# Designing a minibinder against a LAGLIDADG homing endonuclease

Our target was a bacterial homing endonuclease LAGLIDADG domain-containing protein.

Target sequence: MKSCIVYLMVLVKYRTIPREGFPIKNIEAAYIAGFFDGDGSVRLQLQPRENSKLGFRIRTIISFAQKTDHASELSWIRKVLGIGYIYARNDNMTELKIEGFDQVERILKVLEPYVLFKKRQVQLVLRALEVIKHKKGDILTIAKISDEISKINYVTITKKYTAKAVEKFLSEKT

Starting binder, 73 residues: REFLKHFNDDDMQYLESIILAAQDGDLSSFEEIAADIEDFFNNGIIPKPGQSPADLRAAARELIARLAEADRQ

Structure prediction before any mutation:
């Protein structure tokens, strides 16, 4: 851990060791998984980074969205999961976002048995997290998994960080 | 320290998420951390009622400057 992170921990009076004093209860996990199936998402993103050794930053993100006037219960989800931050968007929606490889992995493993409609996406992100843990440098495999998730999600037409883009980047470095 | 008063509770939760991401290797350098913080506060959010947009952005810049100094030590 770098000294800048130690400094940040002091500044914010770091309180979020994922020191979940209680495990997430099965009924809580099932409820949150049901909400995730309706209004949640999990994403795997690769962002170009010119000065990065990998050339890309890898991100895993869990989101839960609700209309702002109904969003007060996102705080309960955040409390149960023990991590995340909540922000309003300009489209009358409020979003709880969770980032971090270990945190996303932990939460997805808890939810996965109960997720129905988005179980494939969850499983694909968990597979990507295993690759990241053991071979983060294998960004081509990670990018292929990201493409598969996008294909399932029918997400936007914007395809800036595809496996093809990663292959192009790698060939230019050689 | 005085710049921290411009961050609300959700801003502090975001900063805690940065700590966790750095600990697990999601963010691996000062440059990645600084870019995430700058993008978040300058481009990623709408300031909440009661927050001055200019004060919030200045607070984020001051935070990044402090982190840069800590990274050099």
């Amino acid at each position: 851990m770098k000294s800048c992170i130690v400094y940040l921990m002091v500044l914010v009076k770091y309180r979020t060791i994922p020191r979940e004093g209680f495990p997430i209860k099965n009924i809580e996990a099932a409820y949150i998984a049901g909400f995730f199936d309706g209004d949640g998402s999990v994403r795997l993103q690769l962002q170009p980074r010119e000065n990065s050794k990998l050339g890309f930053r890898i991100r895993t993100i869990i989101s839960f969205a609700q209309k702002t006037d109904h969003a007060s219960e996102l705080s309960w989800i955040r409390k149960v999961l023990g991590i995340g931050y909540i922000y309003a968007r300009n489209d009358n929606m409020t979003e709880l976002k969770i980032e971090g490889f270990d945190q996303v992995e932990r939460i997805l493993k808890v939810l996965e048995p109960y997720v129905l409609f988005k179980k494939r996406q969850v499983q694909l992100v968990l597979r990507a997290l295993e690759v990241i843990k053991h071979k983060k440098g294998d960004i081509l495999t990670i990018a292929k998994i990201s493409d598969e998730i996008s294909k399932i999600n029918y997400v936007t037409i914007t395809k800036k960080y595809t496996a093809k883009a990663v292959e192009k980047f790698l060939s230019e470095k050689t | 320290r005085e710049f921290l008063k411009h961050f609300n509770d959700d801003d502090m939760q975001y900063l805690e998420s940065i700590i966790l991401a750095a600990q697990d290797g999601d963010l691996s350098s000062f440059e990645e951390i600084a870019a995430d913080i700058e993008d978040f506060f300058n481009n990623g959010i709408i300031p909440k009622p009661g927050q001055s947009p200019a004060d919030l952005r200045a607070a984020a810049r001051e935070l990044i400057a402090r982190l840069a100094e800590a990274d050099r030590q």

None of these binders was made or tested; every structure and binding effect here is a prediction.

## Trial 1: Phe3Gln and Arg66Asp

In the modelled complex, the variant with Phe3Gln and Arg66Asp bound far less favorably than the incumbent, our starting design. Binder position 3, in the first helix, only grazed the target with either side chain. In the fourth helix, Asp66 still lay against target Tyr7 and even added a hydrogen bond to it. These contacts did not explain the loss.

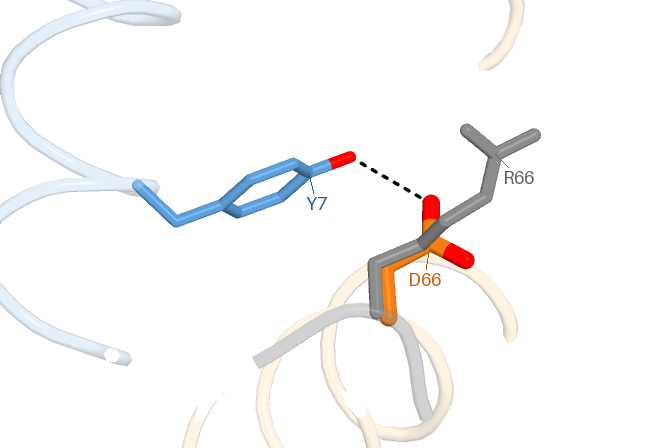
Arg66Asp beside target Tyr7, with the old side chain in gray, the new one in orange and target residues in blue. Each close-up shows one of several predicted models, with close polar atoms joined by dashes; only those that persist from model to model count as bonds in the text.

## Trial 2: Glu32His, Ile46Val and Ala70His

With Glu32His, Ile46Val and Ala70His, the binder was predicted to bind much less readily. Previously, Glu32 in its third helix had touched target Arg49, loop residue Ile46 had met target Arg89 and Asn90, and Ala70 had rested on target Cys4 and Tyr7. The variant could not be placed reliably, so its contacts were unknown. A histidine ring might have crowded the space that suited Ala70, but that was only a guess.

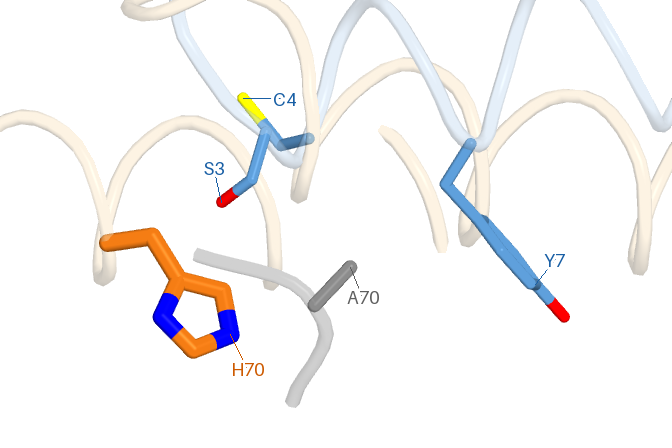
Ala70His near target Ser3, Cys4 and Tyr7, with the variant laid onto the earlier design's pose.

## Trial 3: Gly25Val and Phe40His

For Gly25Val with Phe40His, the computed verdict was a badly impaired binder. Its loop residue 25 exchanged a backbone hydrogen bond to target Lys136 for contact with Arg57. In the third helix, Phe40 had lain against the target's strand residues Tyr85 and Tyr87, whereas the more polar His40 hydrogen-bonded to Glu99.

The binder shifted, and its Leu4, Ile18 and Ala22 lost contacts with the target's N-terminal helix. New polar interactions apparently could not replace that nonpolar packing.

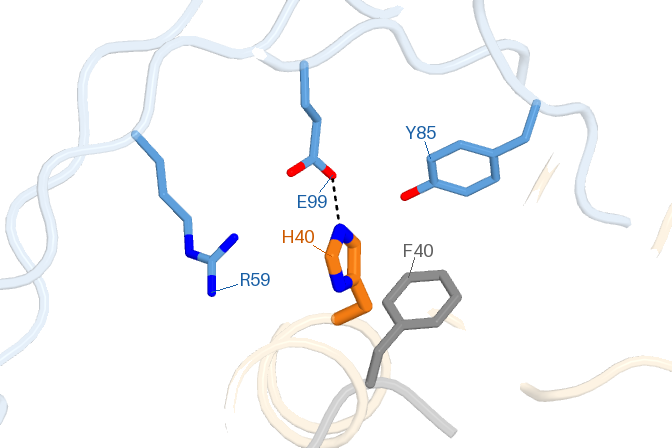
Phe40His with target Arg59, Tyr85 and Glu99, the old binder laid onto the new pose.

## Trial 4: Asp10Asn, Gln23Glu and Asp26Glu

Adding Asp10Asn, Gln23Glu and Asp26Glu was expected to tighten binding, and this variant became the incumbent. In the binder's second helix, residue 10 moved from target Tyr87 to a hydrogen bond with the Ile86 backbone, while residue 23 settled more firmly against target Met9.

In the following loop, Glu26 gave up the aspartate's salt bridge to target Arg57. It kept the contacts with Gly100 and Phe101, reached Arg59 and the Thr60 backbone, and bonded to Arg49 through its own backbone. The extra reach plausibly helped, despite bringing it near the target's acidic Glu99, though no substitution could be credited alone.

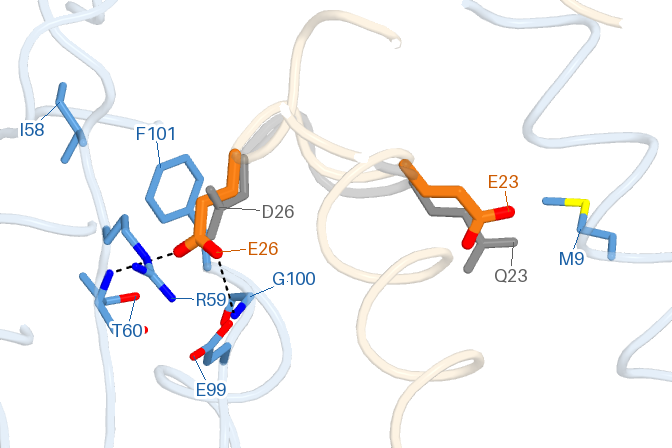
Asp26Glu and Gln23Glu with target Met9, Arg59, Thr60, Glu99, Gly100 and Phe101.

## Trial 5: Gln13Glu, Glu26Ile and Ser28Pro

Checked computationally, Gln13Glu, Glu26Ile and Ser28Pro looked like a major downgrade. Binder Glu13 formed salt bridges with target Arg19 and Arg78, but the loop fared poorly. Ile26 and Pro28 both lay against target Arg57, and the hydrogen bonds their predecessors had made to Arg49, Thr60 and Gly100 vanished. Neither new side chain could hydrogen-bond, which probably mattered on so polar a surface.

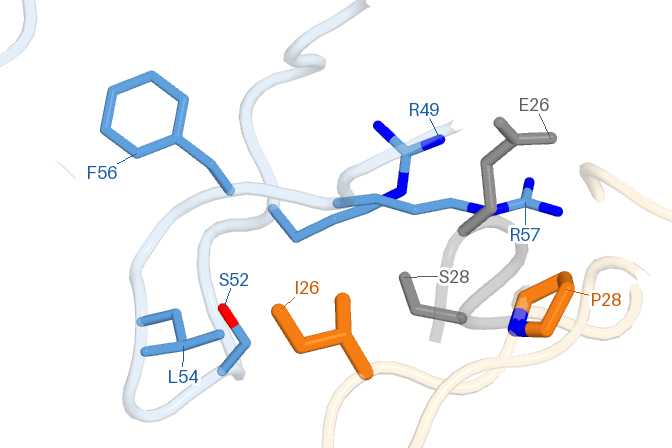
Glu26Ile and Ser28Pro with target Arg49, Leu54 and Arg57, the old binder laid onto the new pose.

## Trial 6: Gln13Met, Tyr14Phe and Ser28Glu

The binder bearing Gln13Met, Tyr14Phe and Ser28Glu was predicted to engage the target more tightly, and it took over as the incumbent. In its second helix, Met13 stayed against target Arg78 without the glutamine's hydrogen bond. Phe14 stayed against target Tyr85, so that contact needed no hydroxyl.

In the loop, Glu28 replaced serine's hydrogen bond to target Arg49 with salt bridges to Arg49 and Lys136. Matching an acid to this basic patch was a plausible source of the gain, although it was not tried separately.

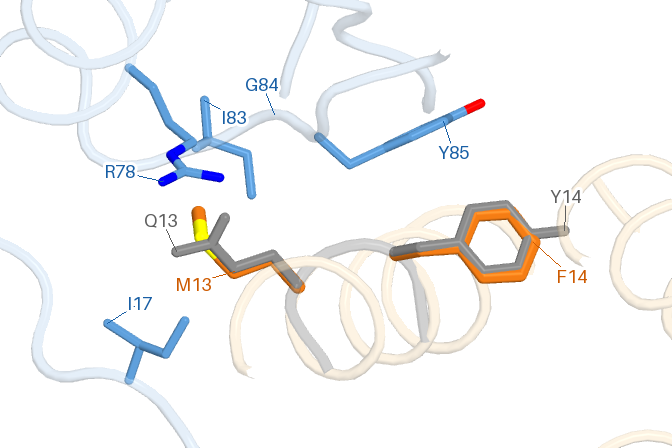
Gln13Met and Tyr14Phe near target Ile17, Arg78 and Tyr85.

## Trial 7: Asn10Arg, Asp24Leu and Ile33Leu

Modelled with the target, the Asn10Arg, Asp24Leu and Ile33Leu variant bound far less favorably than the incumbent. Binder Arg10 touched target Tyr87 but lost the bond to the Ile86 backbone, and Leu33 kept target Ile5 while losing Met1.

Asp24, at the end of the binder's second helix, had hydrogen-bonded to the backbone of target Phe101 and Asp102, where a target helix begins. Such sites often welcome a carboxylate. Leucine could make neither bond and hardly reached the surface, a likely contributor to the loss.

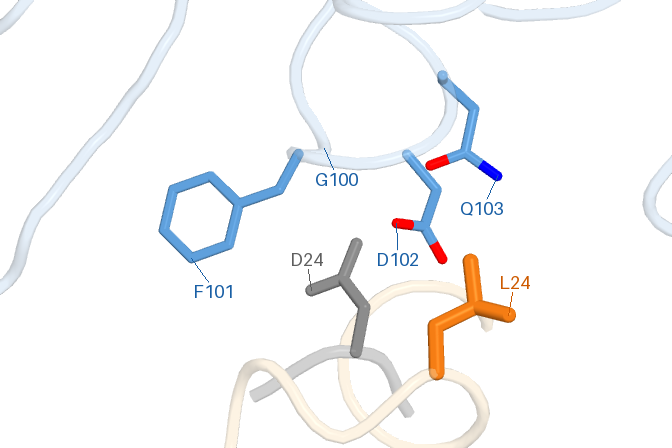
Asp24Leu beside target Gly100, Phe101, Asp102 and Gln103.

## Trial 8: Phe7Asp and Gly44Leu

Given Phe7Asp and Gly44Leu, the binder was computed to bind much less readily. Its loop residue 7 lost a backbone hydrogen bond to target Arg15. Gly44, closing the third helix, had bonded backbone to backbone with target Ala88, whereas Leu44 merely leaned on Tyr87. Glycine's small size and conformational freedom may have permitted that close approach.

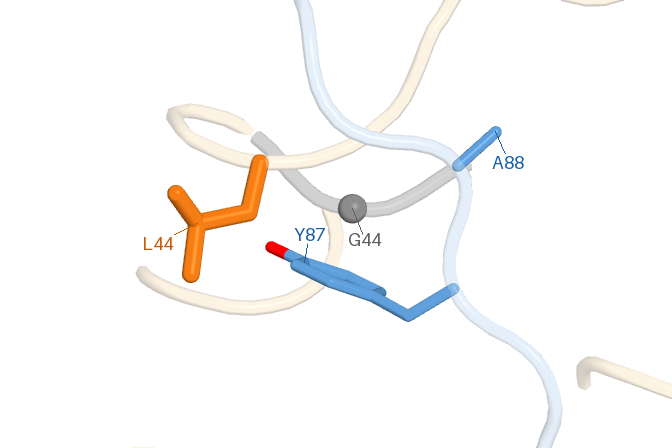
Gly44Leu beside target Tyr87 and Ala88.

## Trial 9: Glu23Asp, Leu27Val and Ile45Asp

For Glu23Asp, Leu27Val and Ile45Asp, the predicted verdict was a roughly equivalent binder, so the incumbent stayed. The shorter Asp23 let go of target Met9, and Val27 only brushed target Met1 and Arg57, where leucine had rested on Arg57. Binder loop residue 45 lost an already faint contact with target Ala88. These interactions seemed to contribute little.

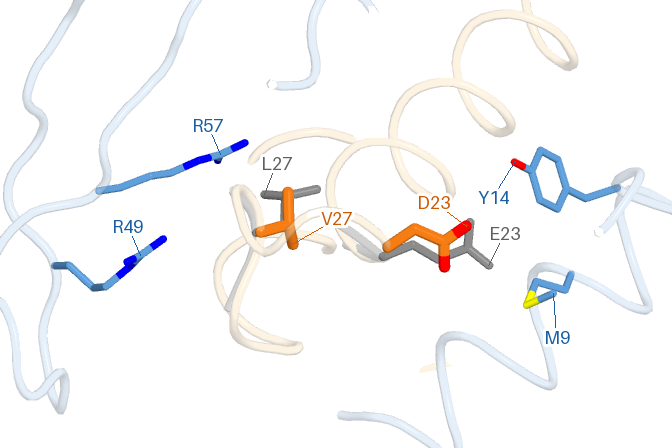
Leu27Val and Glu23Asp with target Met9, Tyr14, Arg49 and Arg57.

## Trial 10: Glu28Leu and Glu32Asn

Introducing Glu28Leu and Glu32Asn was expected to weaken binding greatly. Both binder glutamates had formed salt bridges with target Arg49, and Glu28 also with Lys136. Leu28 just skimmed target Lys2 and Ile5, and Asn32 found no lasting partner. The result suggested that the basic patch needed acidic partners, without showing which one mattered more.

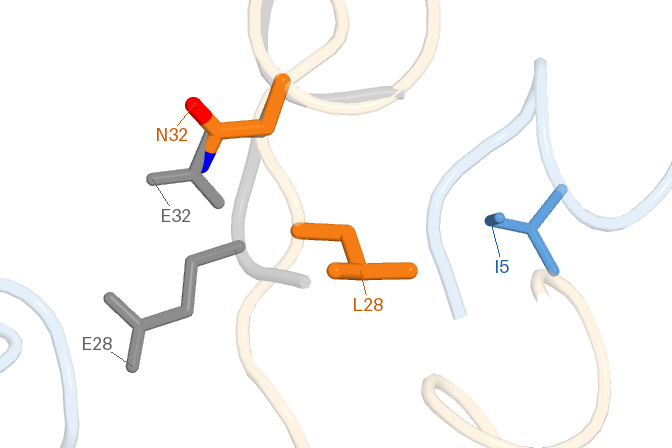
Glu28Leu and Glu32Asn with target Ile5, the old binder laid onto the new pose.

## Trial 11: Glu26Arg and Glu32Asp

In silico, Glu26Arg with Glu32Asp looked like a clear downgrade. Binder Asp32 kept the salt bridge to target Arg49 and added one to Arg57. Arg26 paired with target Glu99, but it lost the glutamate's hydrogen bonds and put positive charge near Arg57 and Arg59. Binder Glu28 also lost both its salt bridges. The charge reversal may have unsettled the whole loop.

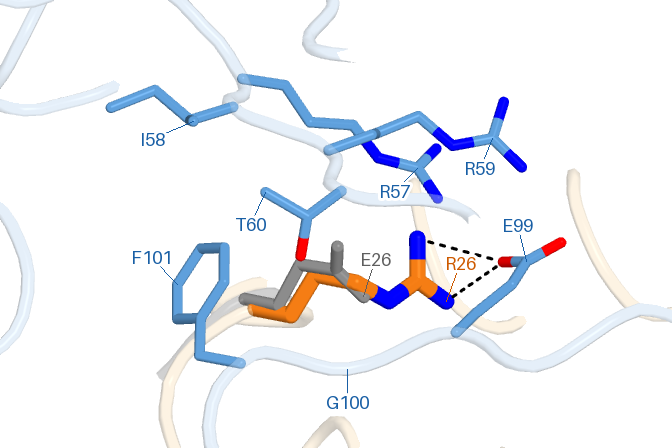
Glu26Arg among target Arg57, Arg59, Thr60, Glu99, Gly100 and Phe101.

## Trial 12: Met13Glu, Asp24Asn and Glu26Ile

The binder carrying Met13Glu, Asp24Asn and Glu26Ile was predicted to hold the target far less tightly than the incumbent did. Its Glu13 again gained a salt bridge to target Arg78. Asn24, however, bonded only to the target's Phe101 backbone, and Ile26 lost Arg59 and the bonds to the Thr60 and Gly100 backbones. As in trial 5, the new ion pair apparently could not offset the missing hydrogen bonds.

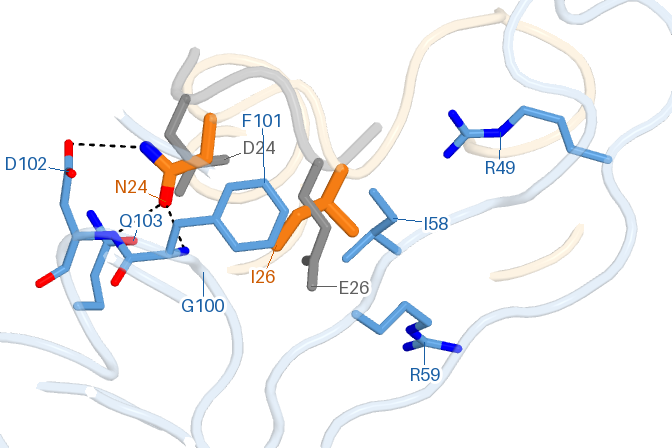
Glu26Ile and Asp24Asn with target Arg49, Arg59, Gly100, Phe101 and Asp102.

## Trial 13: Asp24Met and Asp71Ser

In the computed complex, the Asp24Met and Asp71Ser variant bound less favorably than the incumbent. Binder Met24 touched target Phe101 and Asp102 without bonding to their backbones. In the fourth helix, Ser71 lost aspartate's hydrogen bond to the target's Met1 backbone and scarcely met Cys4.

Leucine, asparagine and methionine at position 24 had now all accompanied losses, albeit alongside other substitutions. Aspartate's two hydrogen bonds seemed worth its proximity to the like-charged target Asp102.

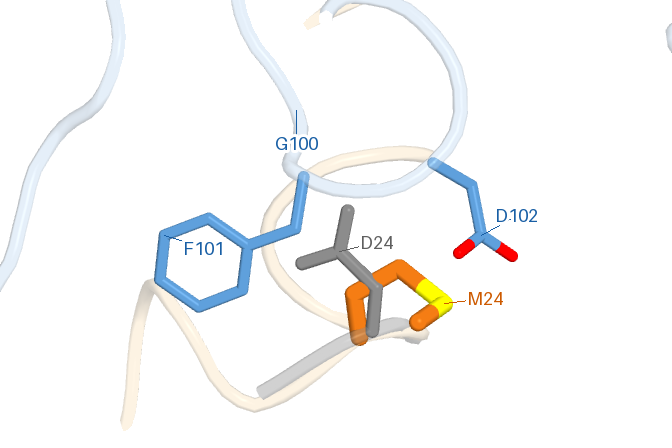
Asp24Met beside target Gly100, Phe101 and Asp102.

## Trial 14: Met13Ser, Asp36Asn and Ile46Leu

With Met13Ser, Asp36Asn and Ile46Leu, the binder was predicted to bind about as before, and the incumbent remained. Its Ser13 made only glancing contacts around target Arg78, and Asn36, in the third helix, lost the salt bridge to target Arg57. Leu46 met target Ala88 just as isoleucine had. Neither methionine's packing nor that particular salt bridge appeared essential.

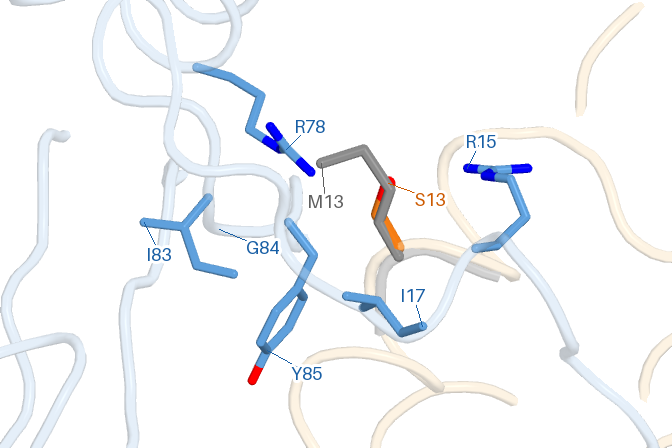
Met13Ser near target Arg15, Ile17, Arg78 and Tyr85.

## Trial 15: Ala21Arg and Ile46Leu

For Ala21Arg with Ile46Leu, the computed verdict was an improved binder, which became the incumbent. In its second helix, Ala21 had hardly reached target Gly100, but Arg21 extended to a salt bridge with Glu99, despite the nearby Arg57 and Arg59. Leu46 again preserved the contact with target Ala88, making the arginine the likelier contributor, though it was never tried alone.

Arg26 had also reached Glu99 in trial 11, but at the expense of Glu26. Here that glutamate remained, losing its bond to the Thr60 backbone while forming salt bridges with both target arginines.

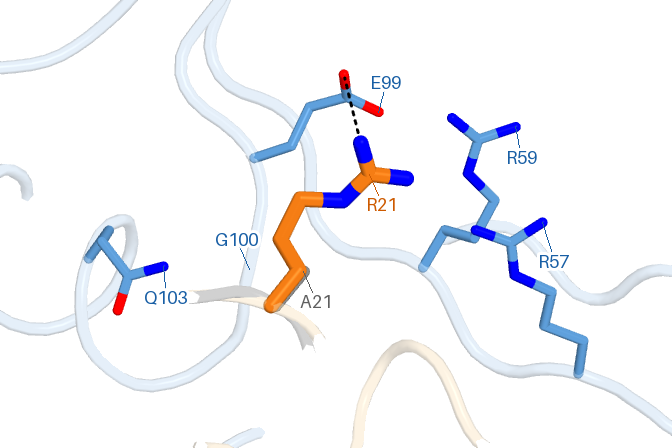
Ala21Arg among target Arg57, Arg59, Glu99, Gly100 and Gln103.

## What this target wants from a binder

The best design came from trial 15. It carried Asp10Asn, Gln13Met, Tyr14Phe, Ala21Arg, Gln23Glu, Asp26Glu, Ser28Glu and Ile46Leu, and was predicted to bind far better than the start, with a confidently modelled interface.

Final binder: REFLKHFNDNDMMFLESIILRAEDGELESFEEIAADIEDFFNNGILPKPGQSPADLRAAARELIARLAEADRQ

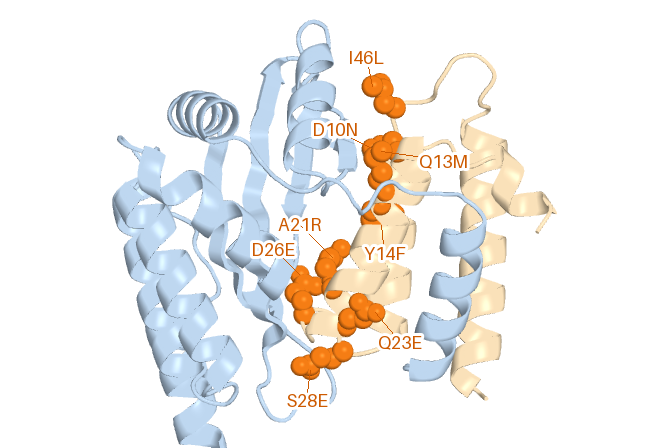
The final complex, with the target in pale blue, the binder in pale orange and side chains that differ from the start as orange spheres.

The predictions favored nonpolar coverage of the target's N-terminal helix, from Cys4 to Val12. Binder Leu4, Met12, Leu15, Ile18, Ile19, Ala22, Ile33, Leu67 and Ala70 supplied it, although most were never varied. Along the target's Tyr85 to Ala88 strand, they favored aromatic rings at binder positions 14 and 40, with Asn10 and Gly44 bonding to the target backbone.

Elsewhere, they favored carefully placed charges: binder Asp24 against the target's Phe101 and Asp102 backbone, binder glutamates 26, 28 and 32 facing target Arg49, Arg57 and Arg59, and binder Arg21 reaching target Glu99. Binder positions 13, 23, 27, 36, 45 and 46 tolerated at least some change.

Because substitutions always came in groups, the cautions are inferences too. The predictions argued against replacing Asp24, putting hydrophobic or basic residues into the acidic cluster, adding bulk at Gly44, or giving up hydrogen bonds to the target backbone for a salt bridge somewhere else.